# Designing a helical minibinder against an archaeal adenylyl-sulfate kinase

This site on an archaeal adenylyl-sulfate kinase mixes two kinds of chemistry. Leucine, isoleucine, valine and tyrosine side chains lie among charged groups, polar groups and exposed backbone. A binder has to cover the nonpolar surface without leaving the polar atoms cut off from both water and hydrogen-bond partners.

Target sequence: MMIILIAGLPASGKSTIATTLARKFKATVLRTDLIRKQLFDNPTYSNEEKLLVYKVTFLIVEYLAKSGITVILDGTFYKMNLRQKAYEVGRNTGTKVFVIECSAPETVIRERMERRKLRSSLSDANFEVYKKIEKKFEPIRRAHIVLDTSRSVRENIREIMKRIPH

Starting binder, 75 residues long: SDDDEEDDEEFERLKERIRERLRKRGGDDDEEKAERLIAKLEEVFAILKEERRSGENPGAIKFHLRPLKILVNMI

Structure prediction before any mutation:
Amino acid sequence: MMIILIAGLPASGKSTIATTLARKFKATVLRTDLIRKQLFDNPTYSNEEKLLVYKVTFLIVEYLAKSGITVILDGTFYKMNLRQKAYEVGRNTGTKVFVIECSAPETVIRERMERRKLRSSLSDANFEVYKKIEKKFEPIRRAHIVLDTSRSVRENIREIMKRIPH
Amino acid sequence: SDDDEEDDEEFERLKERIRERLRKRGGDDDEEKAERLIAKLEEVFAILKEERRSGENPGAIKFHLRPLKILVNMI
Repeated sequence: MMIILIAGLPASGKSTIATTLARKFKATVLRTDLIRKQLFDNPTYSNEEKLLVYKVTFLIVEYLAKSGITVILDGTFYKMNLRQKAYEVGRNTGTKVFVIECSAPETVIRERMERRKLRSSLSDANFEVYKKIEKKFEPIRRAHIVLDTSRSVRENIREIMKRIPH
Repeated sequence: SDDDEEDDEEFERLKERIRERLRKRGGDDDEEKAERLIAKLEEVFAILKEERRSGENPGAIKFHLRPLKILVNMI
């Protein structure tokens, strides 16, 4: 039983990795974007809203980890203090924490965003958000697993399984 | 009070939904994990009920019910 934090920029392949790992580990996936939608009918993405989303997320992580349920956190986690919260919860629950950073070449990111959108104007706005978050993304300095999600899911899962107990 | 009773009834319903969701998951240990989660939640809510009775943190139970609903939906 463990806590797995998956971090990375938008369209970096986090959700595919999270879903695949959840099946292997019988884990519960907590997506911060889904938690936000359950907390707020009309999300504004204000700083106050973000704070509440993460507070609720880590409260849920603590309950699940104390119960022996493996948890996968799927979010951008671009700030170091948010990633530090995962380690704090791990210490408080006696649970090991593993961090996986998902990345992909920028051209692959653009292609993924275009496929996900029905209109080109929405694709442009989403890439602007990507660039803004990229500028704000604080480097992950503690030991962690780095994936290139332009490689196959099978290759990336093999790399994870070398480094995480199973 | 009527609000307090409704909140307590909702907590009971959510505990049963936890059992149901983890049973559906089909893991060998999932019933034990469900009872461990429920026991932890009961410990937390017992403290919150005592604070409600004493007048401290009068909305704390209602505040904690929402994350619990989200937890049930995610498991």

All structures and binding effects described here are computed predictions, not measurements. Each mutant is made from, and compared with, the best design so far, called the parent. Mutations are always in the binder.

## Helix 3 beside target Leu64

With Leu71 changed to Ile, the binder's predicted hold on the target is weaker. From helix 3, leucine lies against target Ile60, Tyr63 and Leu64, whereas isoleucine misses Leu64. Binder Leu22 and Arg66 also lose their packing against target Ile69 and Leu39, respectively. The two isomers are similarly nonpolar, so shape is the likely cause, and Leu71 stays.

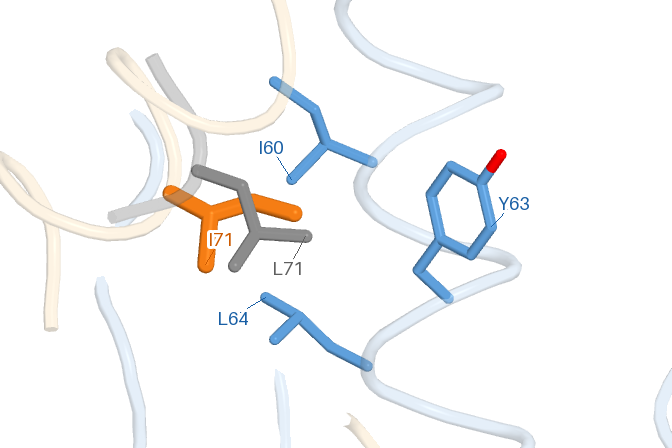
Leu71 to Ile, with the old side chain in gray, the new one in orange, and target Ile60, Tyr63 and Leu64 in blue. Here and below, any dashes link polar atoms that lie close in one sampled model; the text goes by what most predictions agree on, which may be fewer bonds.

## Helices 1 and 2

Modeling suggests that, on changing Leu22 to Trp, Arg36 to Pro and Lys40 to Asn, the binder loses much of its affinity. In the parent, Leu22 on helix 1 touches target Ile69. On helix 2, Arg36 hydrogen-bonds to the backbone of target Ser67, and Lys40 rests on target Tyr63 and Lys66. The mutant cannot be placed reliably and is dropped. Proline may disrupt helix 2, but the effects cannot be separated.

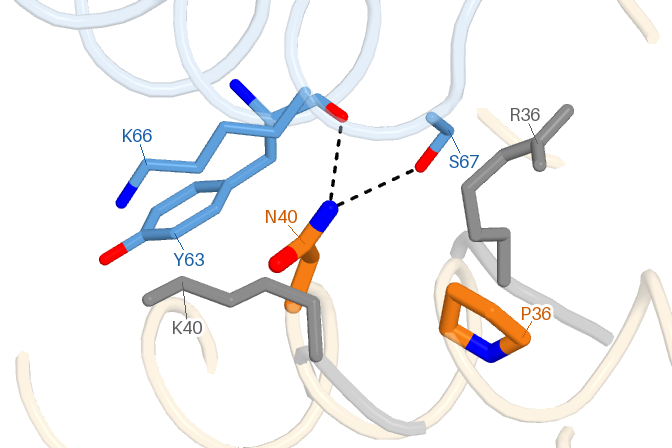
Lys40 to Asn and Arg36 to Pro, beside target Tyr63, Lys66 and Ser67.

The Glu31 to Pro mutant is predicted to bind far worse. Glu31 has no steady contact with the target, and the mutant's bound position is uncertain, so contacts do not explain the loss. Proline lacks the amide hydrogen used in helical bonding and may distort helix 2. Glutamate is kept.

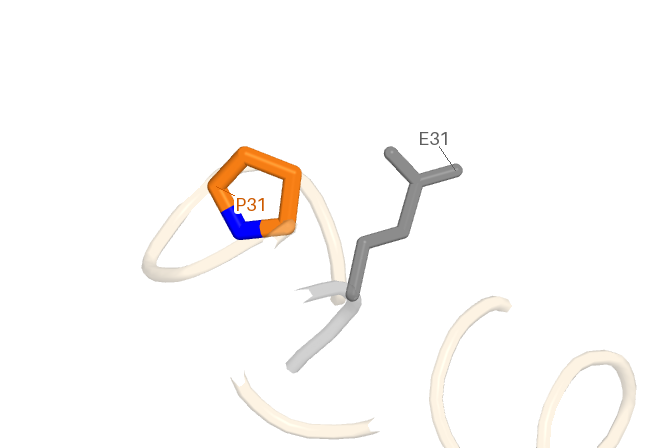
Glu31 to Pro, with no target residue near enough to draw.

## Around target Thr28, Leu30 and Ile69

Mutating Ile75 to Val diminishes predicted binding. Ile75, the binder's terminal residue, lies against target Thr28 and Leu64. Valine is one carbon smaller and may span them less well, though there is no dependable model of this complex to confirm it. The parent stands.

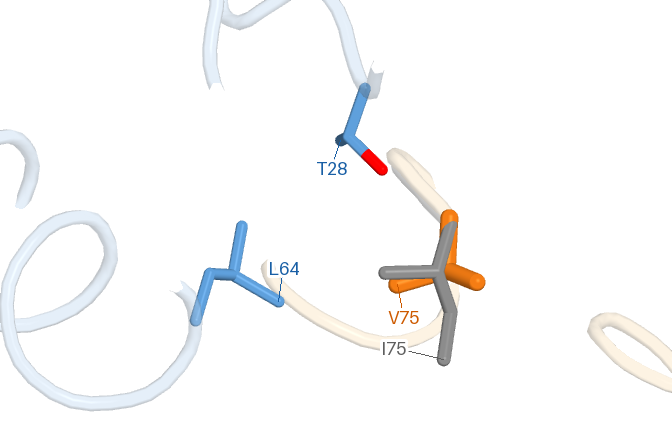
Ile75 to Val, near target Thr28 and Leu64.

The Leu22 to Gln mutant's computed affinity is far lower than the parent's. Leucine gives target Ile69 a nonpolar partner, while glutamine brings an amide that is costly to remove from water. That mismatch is a plausible cause, although no clear binding arrangement emerges. Glutamine is not adopted.

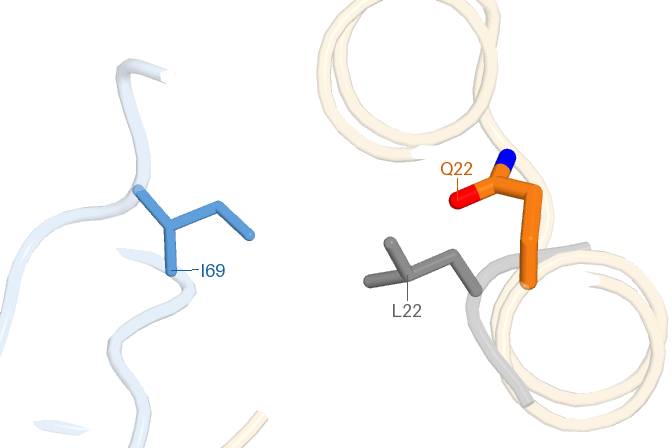
Leu22 to Gln, overlaid on the parent's pose beside target Ile69.

The complex bearing Met74 to His is expected to be much looser than the parent's. Met74, at the end of helix 3, fits against target Leu30 and Leu34. A rigid, polar ring probably suits these leucines less well than flexible methionine, but the mutant's placement is unresolved. Met74 remains.

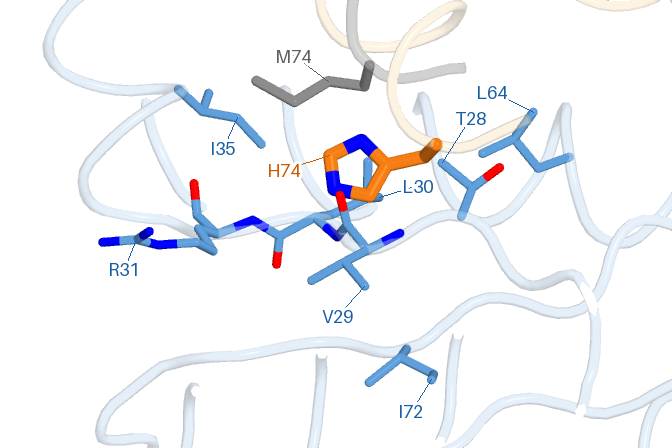
Met74 to His, overlaid on the parent's pose among target Thr28, Val29, Leu30, Arg31, Ile35, Leu64 and Ile72.

## The target's exposed backbone

In the Arg66 to Ile mutant, the predicted hold on the target is essentially unchanged. From helix 3, arginine hydrogen-bonds to the backbone of target Gln38 and Leu39 and leans on Leu39. Isoleucine only grazes that leucine, and binder Pro67 loses contact with target Val56. The hydrogen bonds seem to add little, perhaps because water can replace them. The parent is retained.

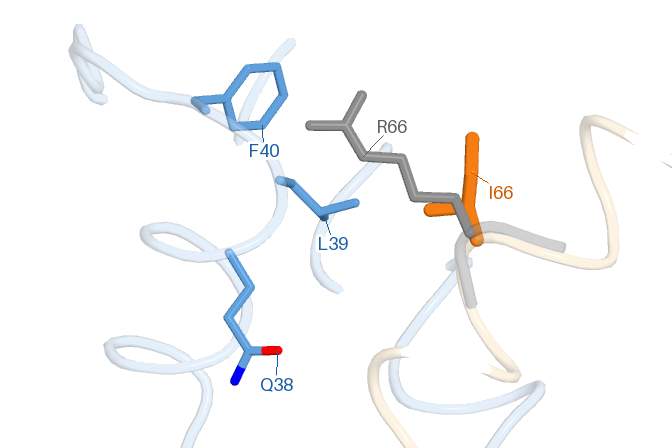
Arg66 to Ile, beside target Gln38, Leu39 and Phe40.

Modeling suggests that the binder roughly retains its affinity on changing Arg25 to Lys. This helix 1 position gives up its hydrogen bond to the backbone of target Lys26 and finds no lasting replacement. Binder Leu22 and Lys33 lose target Ile69 and Gly68, respectively, while binder His64 gains contact with target Leu59 and a hydrogen bond to Tyr63. Gains and losses may cancel, and Arg25 stays.

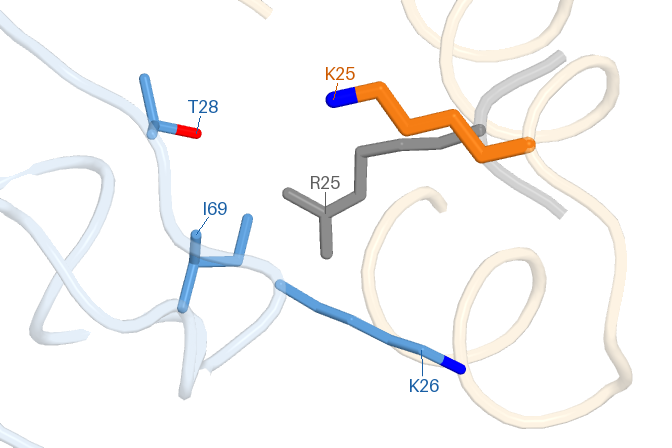
Arg25 to Lys, near target Lys26, Thr28 and Ile69.

## Around target Ser67 and Gln38

The Leu37 to Val mutant is expected to bind much worse. In helix 2, Leu37 sits against target Tyr63, and its backbone hydrogen-bonds to target Ser67. Valine is shorter and less favorable in a helix. Either property could matter, but the mutant yields no trustworthy bound structure. It is set aside.

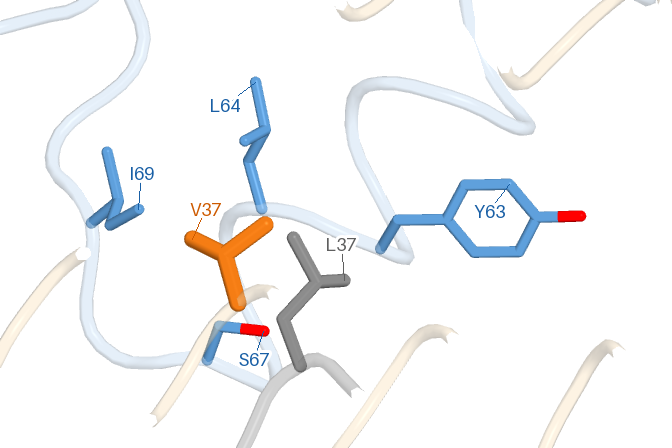
Leu37 to Val, with target Tyr63, Leu64, Ser67 and Ile69.

Mutating Leu37 to Gln, Asn73 to Thr and Met74 to Leu greatly diminishes predicted binding. In the parent, these positions provide packing against target Tyr63, a hydrogen bond to target Gln38, and cover for target Leu30 and Leu34, respectively. The new contacts cannot be assigned with confidence. Losing Leu37 may contribute again, but no mutation can be singled out, and none is kept.

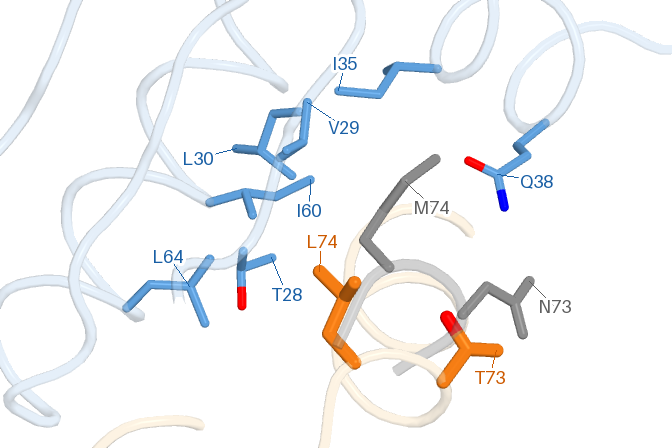
Met74 to Leu and Asn73 to Thr, among target Thr28, Val29, Leu30, Ile35, Gln38, Ile60 and Leu64.

With Leu22 to Met, Arg66 to Lys and Ile75 to Leu together, computed affinity is higher than the parent's. Met22 preserves the nonpolar contact with target Ile69. Binder Lys66 still touches target Leu39 and bonds to the backbone of Gln38, though no longer to that of Leu39. Leu75 only brushes target Thr28 and Leu64. These contacts do not explain the gain, which belongs to the set as a whole. This mutant becomes the parent.

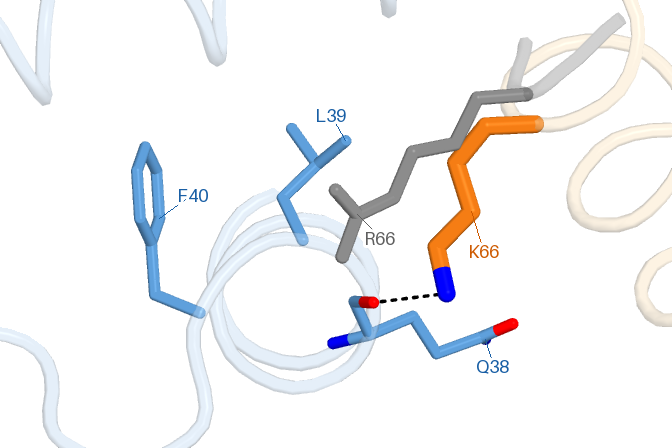
Arg66 to Lys, beside target Gln38, Leu39 and Phe40.

## Beside target Lys66 and Lys26

The complex bearing Lys40 to Tyr is predicted to be much tighter than the parent's. Binder Lys40 makes only glancing contact with target Lys66, which is also positively charged. Tyrosine lies against target Glu62, Tyr63 and Lys66 and hydrogen-bonds to Glu62. The gain plausibly comes from exchanging a like charge for a broad ring with a hydroxyl. Elsewhere, binder Phe63 reaches target Leu52, and the backbone bond from binder Leu37 to target Ser67 is lost. Tyr40 is carried forward.

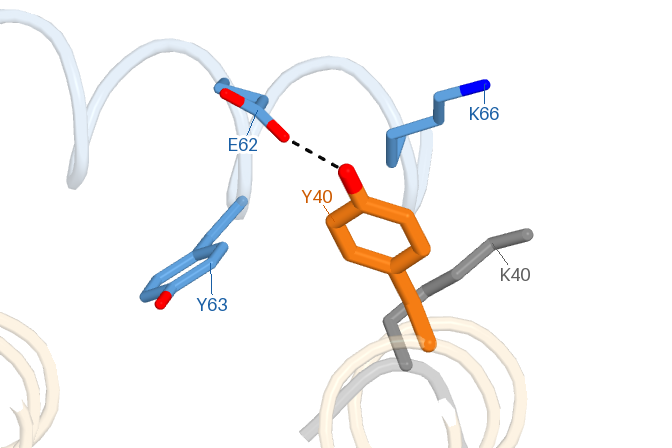
Lys40 to Tyr, with target Glu62, Tyr63 and Lys66.

In the Arg25 to Leu mutant, the modeled hold on the target is weaker. Arginine lightly touches target Lys26, Thr28 and Ile69 in this parent, while leucine makes no stable contact. Binder Met22 loses target Ile69, and binder Lys66 its bond to target Gln38, although Pro67 gains target Ile60. Since lysine is tolerated without steady contact, this position may simply prefer a long, charged side chain. Arg25 is kept.

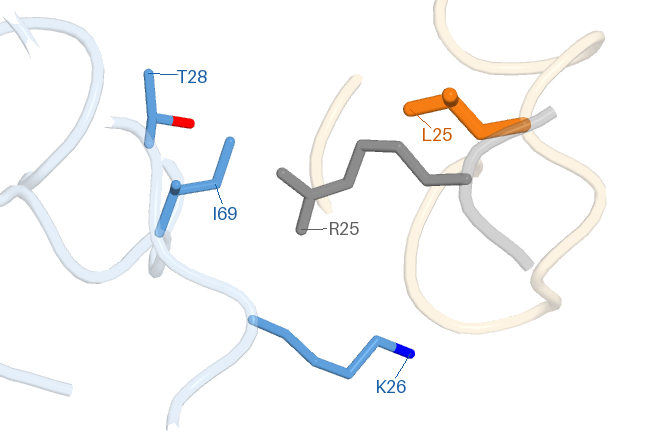
Arg25 to Leu, near target Lys26, Thr28 and Ile69.

## The target helix from Leu52 to Leu64

Modeling suggests that the binder loses affinity on changing Leu71 to Ala. The methyl group still touches target Ile60 but falls short of Tyr63 and Leu64. Binder Tyr40 and Phe63 lose packing against target Glu62 and Leu52, respectively, while Met74 gains target Leu34. As with isoleucine, the result suggests that leucine's reach across this patch matters, and Leu71 stays.

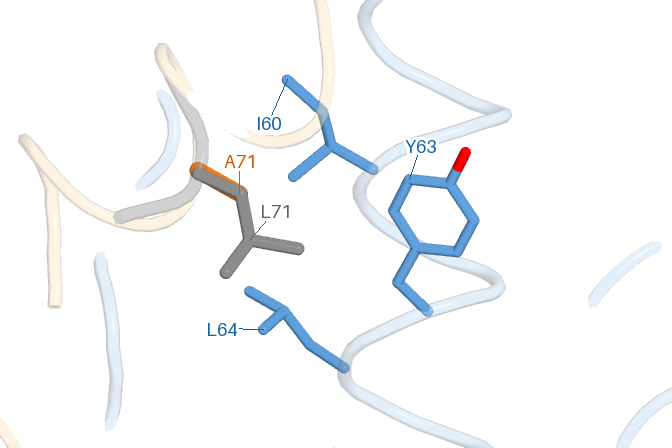
Leu71 to Ala, facing target Ile60, Tyr63 and Leu64.

The Pro67 to Thr mutant is predicted to bind better. Threonine keeps proline's contacts with target Val56 and Leu59 and adds Ile60. Its helix 3 neighbors also gain contacts, Phe63 with target Val56 and Leu59, and Leu68 with target Tyr63. Binder Lys66 loses its bond to the backbone of target Gln38. Removing proline may let helix 3 settle more closely along the target helix. Thr67 joins the parent.

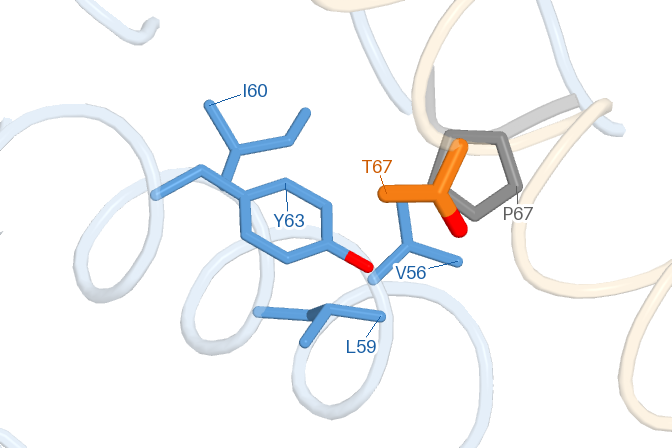
Pro67 to Thr, with target Val56, Leu59, Ile60 and Tyr63.

Mutating Leu41 to Gln roughly preserves predicted binding. Both side chains reach target Tyr63 from helix 2, which suggests that this contact can accommodate a polar tip. Other contacts shift in both directions: for example, hydrogen bonds to target Ser67 and Gln38 return, while binder Tyr40 and Thr67 lose packing against target Glu62 and Val56, respectively. The parent keeps Leu41.

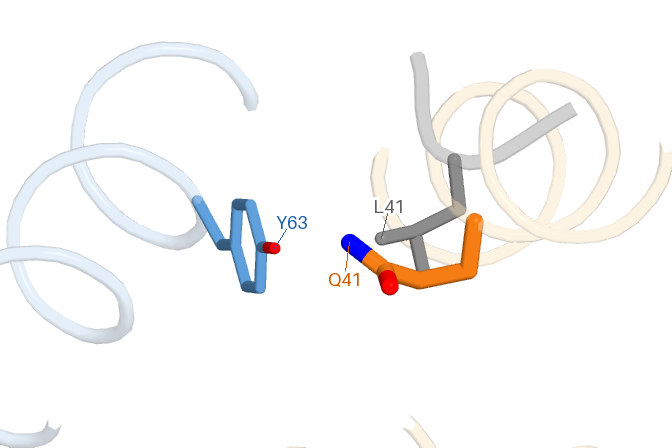
Leu41 to Gln, beside target Tyr63.

With Arg36 to Lys, His64 to Phe and Thr67 to Val, computed affinity is about the same as the parent's. Lys36 touches target Ser67 without arginine's hydrogen bond. Phe64 rests on target Tyr63, giving up histidine's bond to it and the contact with target Leu59. Val67 meets target Val56, Leu59 and Ile60 as threonine does, so the hydroxyl may be dispensable. Binder Lys66 regains its bond to target Gln38, and Tyr40 loses packing against target Glu62. Opposing effects could be hidden in the set, which is not adopted.

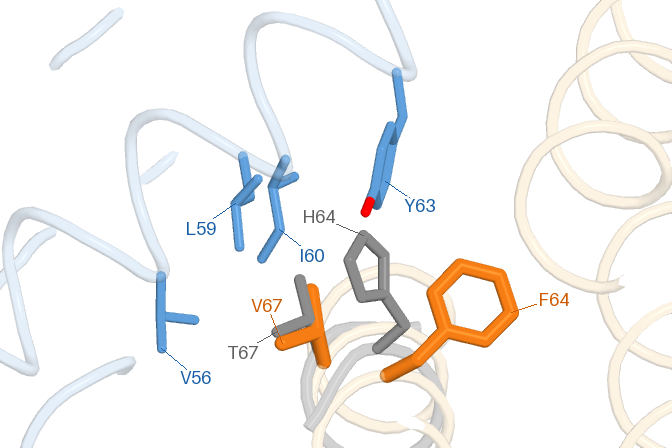
Thr67 to Val and His64 to Phe, with target Val56, Leu59, Ile60 and Tyr63.

## The whole interface

The best design carries Leu22 to Met, Lys40 to Tyr, Arg66 to Lys, Pro67 to Thr and Ile75 to Leu. It is predicted to bind far better than the starting binder, and its interface is modeled with confidence.

Final sequence: SDDDEEDDEEFERLKERIRERMRKRGGDDDEEKAERLIAYLEEVFAILKEERRSGENPGAIKFHLKTLKILVNML

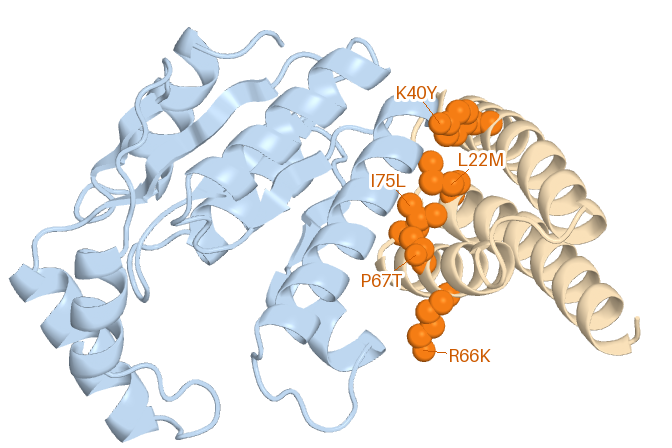
The final complex, with the target in pale blue, the binder in pale orange, and side chains that differ from the start as orange spheres.

The predictions favor close nonpolar packing along the target helix that carries Val56, Leu59, Ile60, Tyr63 and Leu64. Leucine does best among the residues tried at binder positions 37 and 71. Position 67 favors threonine over proline, with valine a possible alternative. At position 40, tyrosine is strongly favored over lysine, probably because it both covers surface and bonds to target Glu62.

Around this center, the predictions favor leucine or methionine at binder position 22, methionine at 74, and isoleucine or perhaps leucine at 75. Position 25 suits arginine or lysine. Positions 41 and 66 appear more tolerant, and individual hydrogen bonds to the target's backbone can be lost at little predicted cost.

The changes to avoid in the binder are proline in helix 2, shorter or beta-branched replacements for Leu37 and Leu71, valine at 75, leucine at 25, and polar side chains at 22 and 74, where the target offers nonpolar partners.